Target, a putative bacterial PIN family toxin from a toxin-antitoxin system: MRADPLLPPYALVVVDTNVLLSAALVRSGTAALLVDRLLAHGKLVFTEVTFAEMESRIWKPRFDRYLSMETRRTILRELNASACWVDVPDRIAQQRHSRDPSDDAFIHAAKAAGVTRLVSGDDDLLCLDPLGELRILSPRDALGELGAGS

Starting design, a 72-residue minibinder: SNIAEYFILMYLFFYYAGFYPGYSREELEEMARRYREEHGISEEELKRRLQELYEEHAEEFDRAIRRFIEED

In silico complex, binder last:
């Protein structure tokens, strides 16, 4: 599915893995509020690469104390079920944008889906804003944009 | 102004959010109880003040969360 330019900016959105993990860990924080609002307004975009990263990260032992195995399974199941899945063409997958190649996967997801918003707290991604029609925003700034419609 | 108190409150915010790196749950429960007793406030009032503190200093709190997530 590709984003229709006539749809609201957050109908389809890419969110980096750290934002999703923050939302899972700190339910009263900015990331959790943002993700809840994004899911109320639309769908999160995933590729095989970005979902694999979320899955790999959430199972790290450092989260055992805070997130039960059942909770982590539920999070992944719900993300998988609600996501807009996108394949990344090789032409896009080969593009380099960030100093950290692992961050490029989120840009690749956004370009492949044709979305205009990528939410991240990572300075290596934020410094690239704006990347063509793609806006790269912090969770706080994205929440502010959504709240402008208050 | 009180740096030590600020960090205590930051850890109490994380405790009530279910995220307590570096301390046991039992240690933070005791810290929260002592704080409530010292200030004569309810748990509900403490949570409200912690949320206000978080909102005032959100960037610093969020940076601490991100640092934990990014550690190996």

The site includes the target's helical residues N18, L21, S22, L25, T30, R62, F63 and R140, and its loop residues V26 to G29, R65 and Y66. All structures and binding effects here are computed, and only experiments could confirm them. Each mutant changes the binder and is compared with the parent sequence, the best design so far.

## Mutant 1

Problem: Loop residue Y23 grazes target R65. F68, in helix 3, nestles against target L25, R62, F63 and Y66. What follows from Y23->W and F68->I?

Solution: The mutant underperforms in silico, with no reliable binding pose. Isoleucine may fill the ring's space poorly, but either change could be responsible.

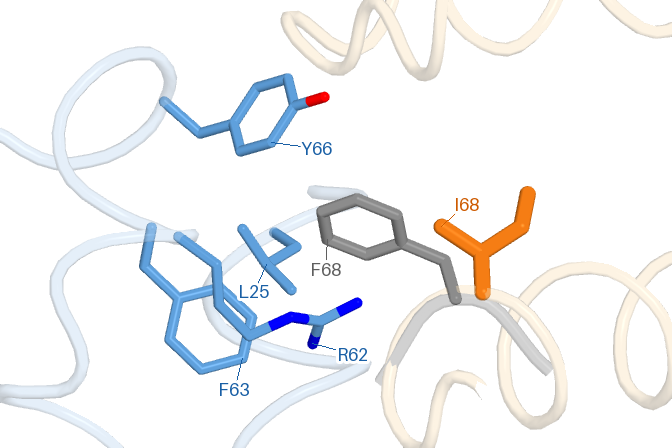
F68->I beside target L25, R62, F63 and Y66, with the old side chain gray, the new one orange and target residues blue. Dashes in these pictures mark polar contacts in a single prediction; the text follows the consensus of the predictions, so the two can differ.

## Mutant 2

Problem: Loop residue F19 lies against target L25, V26 and Y66, while A58 in helix 3 brushes target T30 and R140. How do F19->M, A58->L and F68->S fare together?

Solution: They are predicted to be harmful, and the pose is again uncertain. Removing two aromatic rings plausibly costs hydrophobic packing, though no change is isolated.

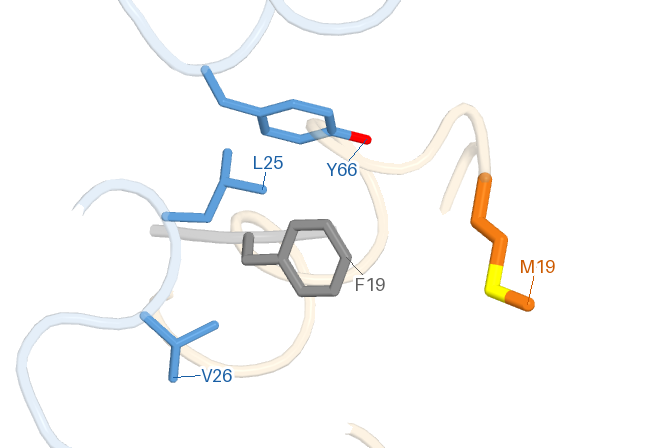
F19->M near target L25, V26 and Y66, with the mutant overlaid on the parent's pose.

## Mutant 3

Problem: A58 hardly reaches the target, and its neighbor E59 has no lasting contact. What do A58->Y and E59->D do?

Solution: This pair is predicted to bind better and is carried forward. Y58 rests against target T30 and R140, while D59 skims R140. The ring probably covers surface that alanine cannot reach, though the aspartate may contribute.

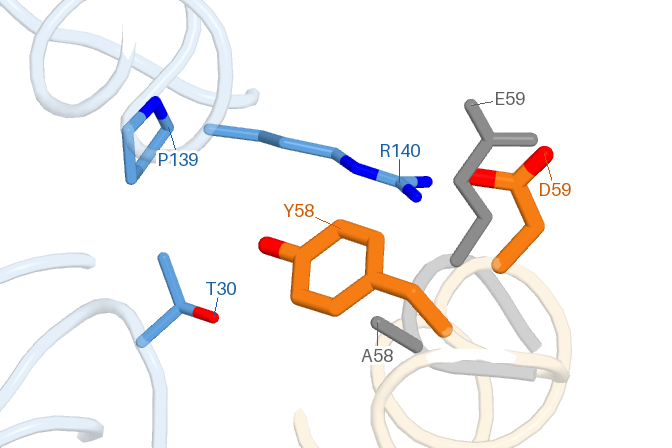
A58->Y and E59->D with target T30, P139 and R140.

## Mutant 4

Problem: F19 and F68 both touch target L25 and Y66. E71, in the tail, forms a salt bridge and a backbone hydrogen bond with target R62. What about F19->Y, F68->W and E71->A?

Solution: The mutant ranks far lower. Y19 retains only target Y66, W68 has no steady contact, and A71 keeps just the backbone bond. Binder I65 also leaves target S22. The larger rings may not fit, but the blame cannot be divided.

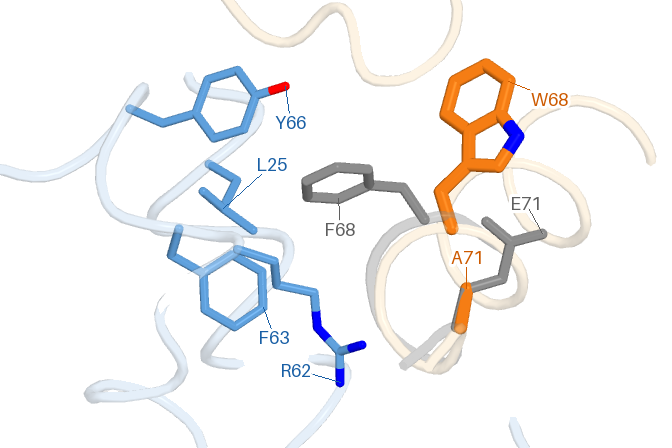
F68->W and E71->A with target L25, R62, F63 and Y66.

## Mutant 5

Problem: Loop residue Y20 leans on target R65 and Y66. How does Y20->P compare?

Solution: It outperforms in silico and joins the parent sequence. P20 touches only target Y66, but binder A17 gains a backbone-to-backbone hydrogen bond with target R27. Proline restricts the backbone, perhaps holding the loop in a suitable shape.

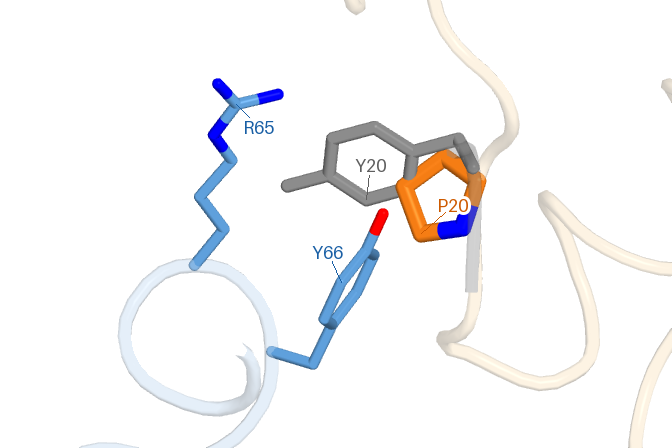
Y20->P beside target R65 and Y66.

## Mutant 6

Problem: E71 pairs its negative charge with target R62. What does E71->A do alone?

Solution: It is predicted to be harmless, with no gain, so the parent stays. The salt bridge disappears, the backbone bond survives, and binder D72 adds its own backbone bond to R62. The charge pair appears dispensable.

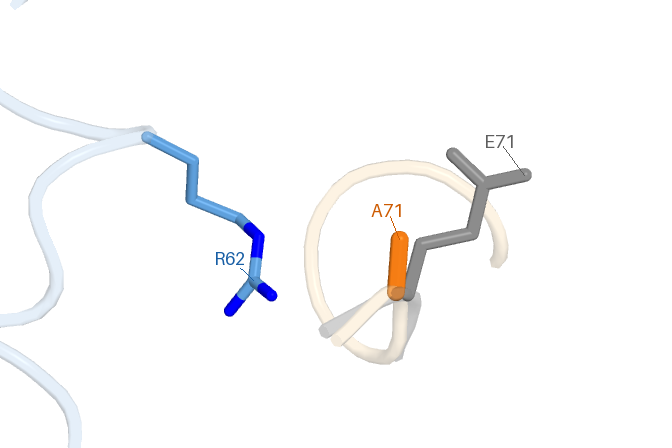
E71->A beside target R62.

## Mutant 7

Problem: Loop residue P21 makes no steady contact with the target. Does P21->I matter?

Solution: The change is expected to help and is kept. I21 lightly touches target Y66, and binder D72 gains a backbone hydrogen bond to target R62. So little new contact hardly explains the result; the loop may settle more comfortably without a second consecutive proline.

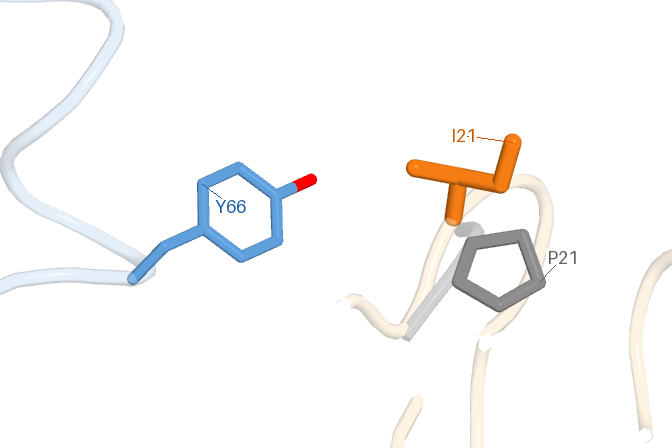
P21->I near target Y66.

## Mutant 8

Problem: E70, in helix 3, hydrogen-bonds to target N18. What is the effect of E70->F?

Solution: The mutant is predicted to bind worse. F70 lies against N18 without the hydrogen bond, and binder D72 trades its backbone bond to target R62 for a salt bridge. The asparagine's amide probably prefers a polar partner.

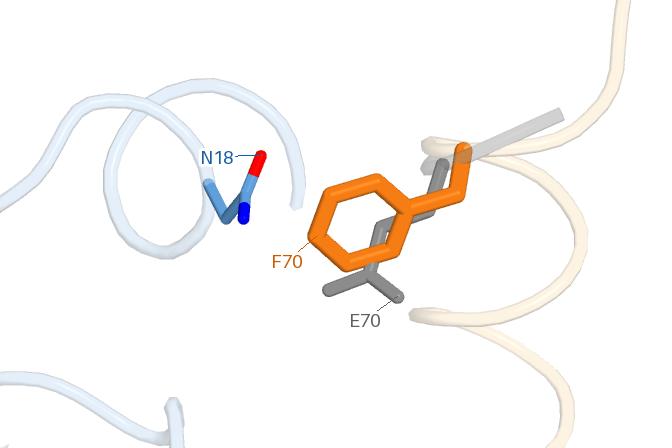
E70->F beside target N18.

## Mutant 9

Problem: In helix 3, binder I65 sits against target S22 and V26, and binder R66 against target G121. How do I65->Q and R66->Y fare?

Solution: They underperform by a wide margin in silico. Binder Q65 hydrogen-bonds to target S22 and binder Y66 meets target N18, but F68 loses its packing against target L25, R62 and F63. Either change may unseat the helix, and the new contacts apparently cannot compensate.

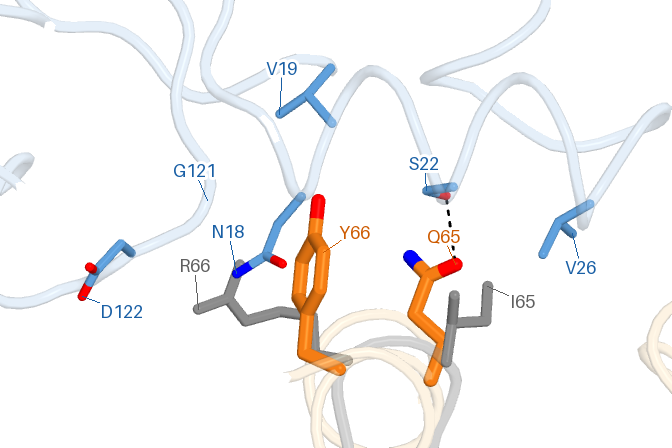
Binder R66->Y and I65->Q with target N18, V19, S22, V26, G121 and D122.

## Mutant 10

Problem: The backbone of E55, in helix 3, hydrogen-bonds to target R140. What does E55->Q do?

Solution: It ranks about level and is not adopted. Q55 keeps that bond and adds a side-chain hydrogen bond to R140, which may be worth little when water can serve equally well.

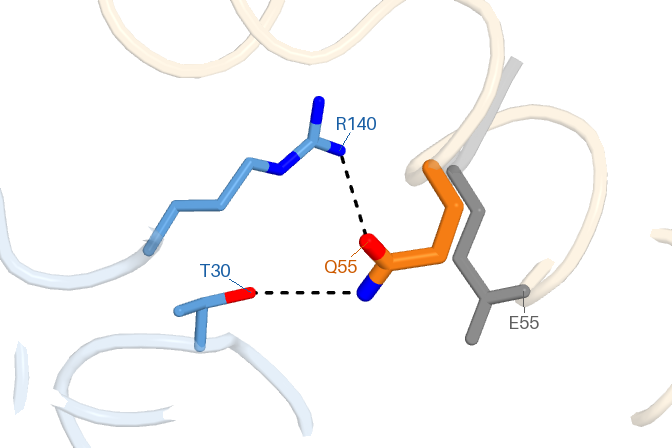
E55->Q with target T30 and R140.

## Mutant 11

Problem: In the current parent sequence, E71 holds target R62 only through its backbone. How does E71->A fare here?

Solution: Predicted binding is essentially unchanged, and the parent stays. Alanine makes the same bond, which needs no glutamate side chain.

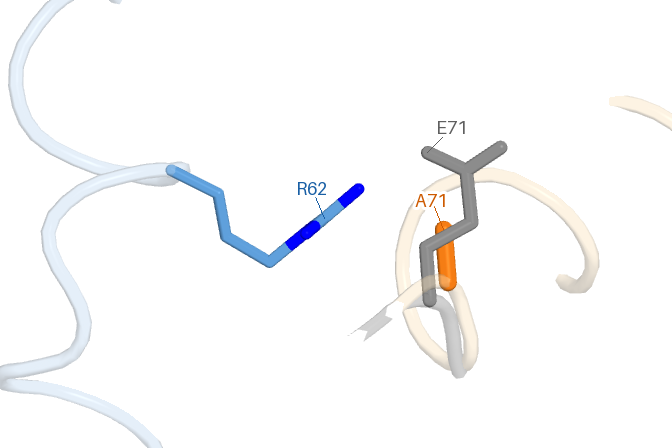
E71->A next to target R62.

## Mutant 12

Problem: Neither E38 in helix 2 nor A64 in helix 3 steadily touches the target. What happens when E38->R and A64->V accompany E71->A?

Solution: The mutant ranks higher, and all three changes are carried forward. R38 and V64 make no steady target contact and A71 keeps the backbone bond, so contacts do not explain the gain. Since E71->A alone is neutral, the benefit probably involves one or both of the others.

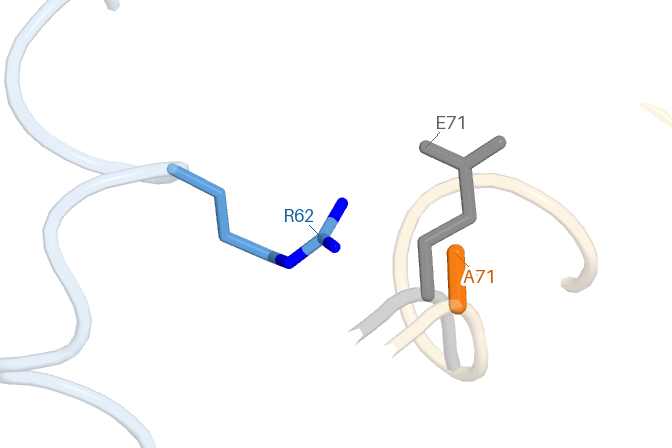
E71->A with target R62.

## Mutant 13

Problem: F19 packs against target L25, V26 and Y66. What comes of F19->I?

Solution: The change is predicted to be very harmful. I19 touches the same residues, yet binder F14 loses target V26, binder I65 loses target S22, and P20 loses its backbone bond to target Y66. Phenylalanine's exact shape seems to position its neighbors, consistent with the lower ranks of the mutants carrying methionine or tyrosine here.

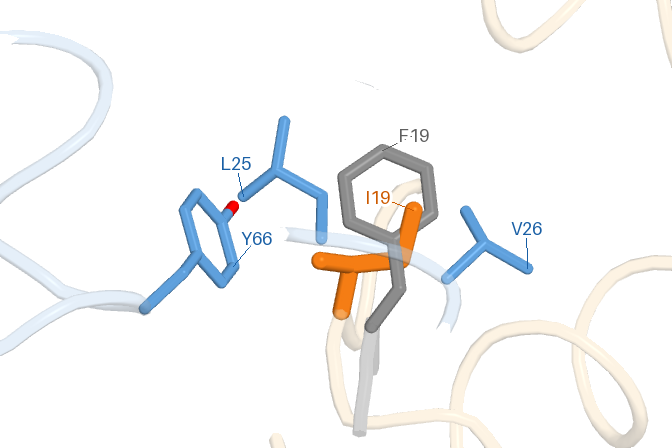
F19->I among target L25, V26 and Y66.

## Mutant 14

Problem: I3 and A4 in helix 1 and R67 in helix 3 lack steady target contacts. What do I3->E, A4->G and R67->E do?

Solution: Together they are predicted to be harmless but no better, and are left behind. The new residues also stay clear of the target, which may explain the tolerance.

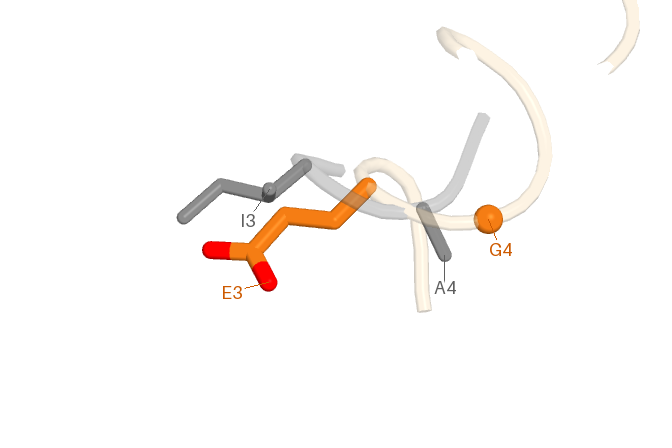
I3->E and A4->G, with no target residue close enough to draw.

## Mutant 15

Problem: A4 sits away from the interface. What does A4->G do by itself?

Solution: The ranking holds steady, as does the parent sequence. G4 touches nothing on the target. Glycine tends to loosen helices, but this may matter little so near the chain's start.

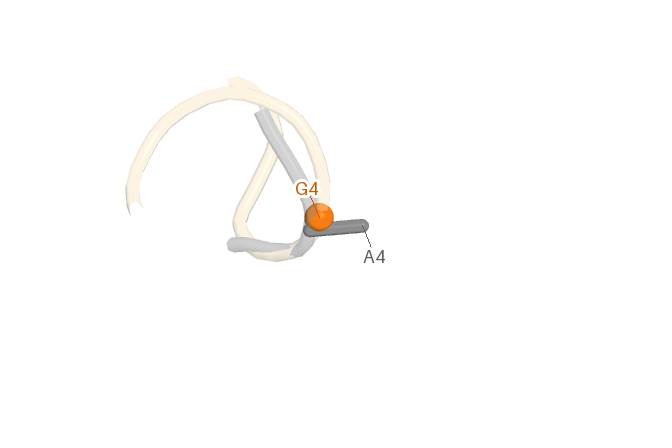
A4->G, with no target residue nearby.

## Mutant 16

Problem: Y6 and F7 in helix 1 have no lasting target contact, while E55's backbone bonds to target R140. How do Y6->F, F7->E and E55->R compare?

Solution: They perform much like the parent in silico and are not kept. None of the new residues steadily contacts the target, so the bond from position 55 seems expendable.

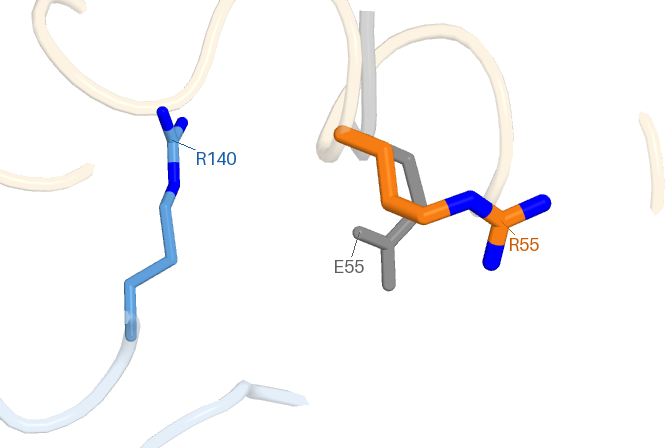
E55->R near target R140.

## Mutant 17

Problem: F14, in helix 1, rests on target V26. What follows from F14->M?

Solution: This change is expected to hurt. M14 loses V26, and binder I65 loses target S22. A flexible methionine probably supports this hydrophobic cluster less well than a rigid ring.

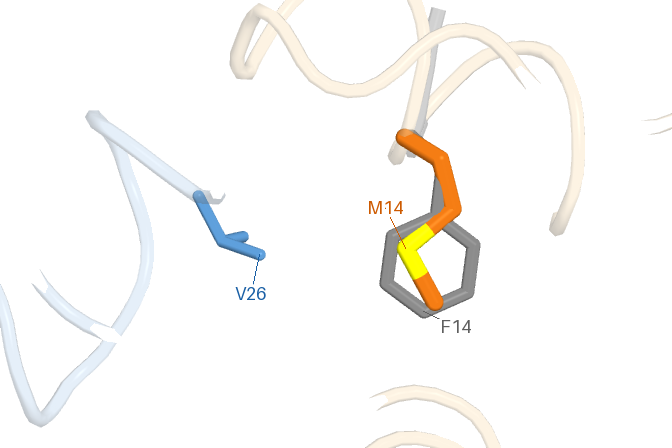
F14->M beside target V26.

## Mutant 18

Problem: Y58, within helix 3, covers target T30 and R140. How does Y58->P fare?

Solution: It ranks lower. P58 keeps R140 but loses T30, and binder E55 loses its backbone bond to R140, although binder D62 gains a salt bridge there. Proline covers less surface and may bend the helix.

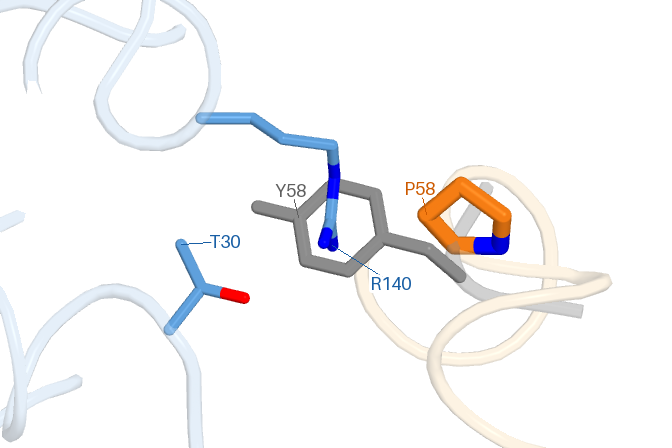
Y58->P with target T30 and R140.

## What this target favors

The best design is mutant 12, which carries Y20->P, P21->I, E38->R, A58->Y, E59->D, A64->V and E71->A. It ranks far higher than the start and has a confidently predicted interface.

Final sequence: SNIAEYFILMYLFFYYAGFPIGYSREELEEMARRYRERHGISEEELKRRLQELYEEHYDEFDRVIRRFIEAD

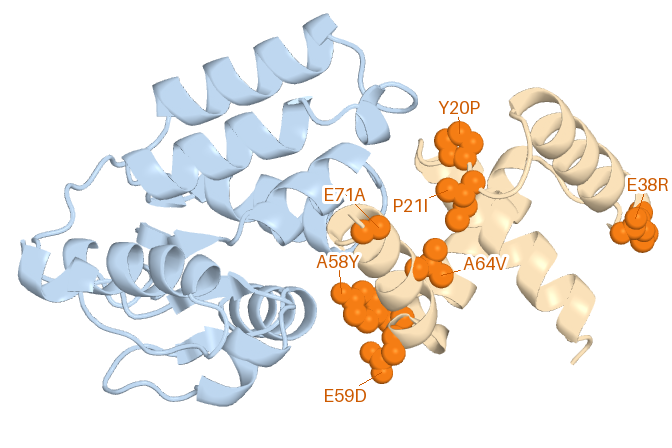
The final complex, with the target pale blue, the binder pale orange and side chains that differ from the start as orange spheres.

The predictions favor closely fitted hydrophobic side chains around target L25, V26, F63 and Y66. Binder F13, F14, A17, F19 and I65 gather at V26, while F68 and I69 meet L25. Phenylalanine is preferred at 14 and 19. F68 and I65 also look worth keeping, though neither is changed alone.

Around this core, the predictions favor proline at 20 and isoleucine at 21 near target Y66, tyrosine at 58 over target T30 and R140, and a hydrogen-bonding residue at 70 for target N18. Binder Q51 and Y54 bond to target S28 and T30 but are untested. Positions 55 and 71 appear not to need their charge.

The modelled results argue against reshaping the core's rings, placing proline at 58, or trading snug packing for a new polar contact.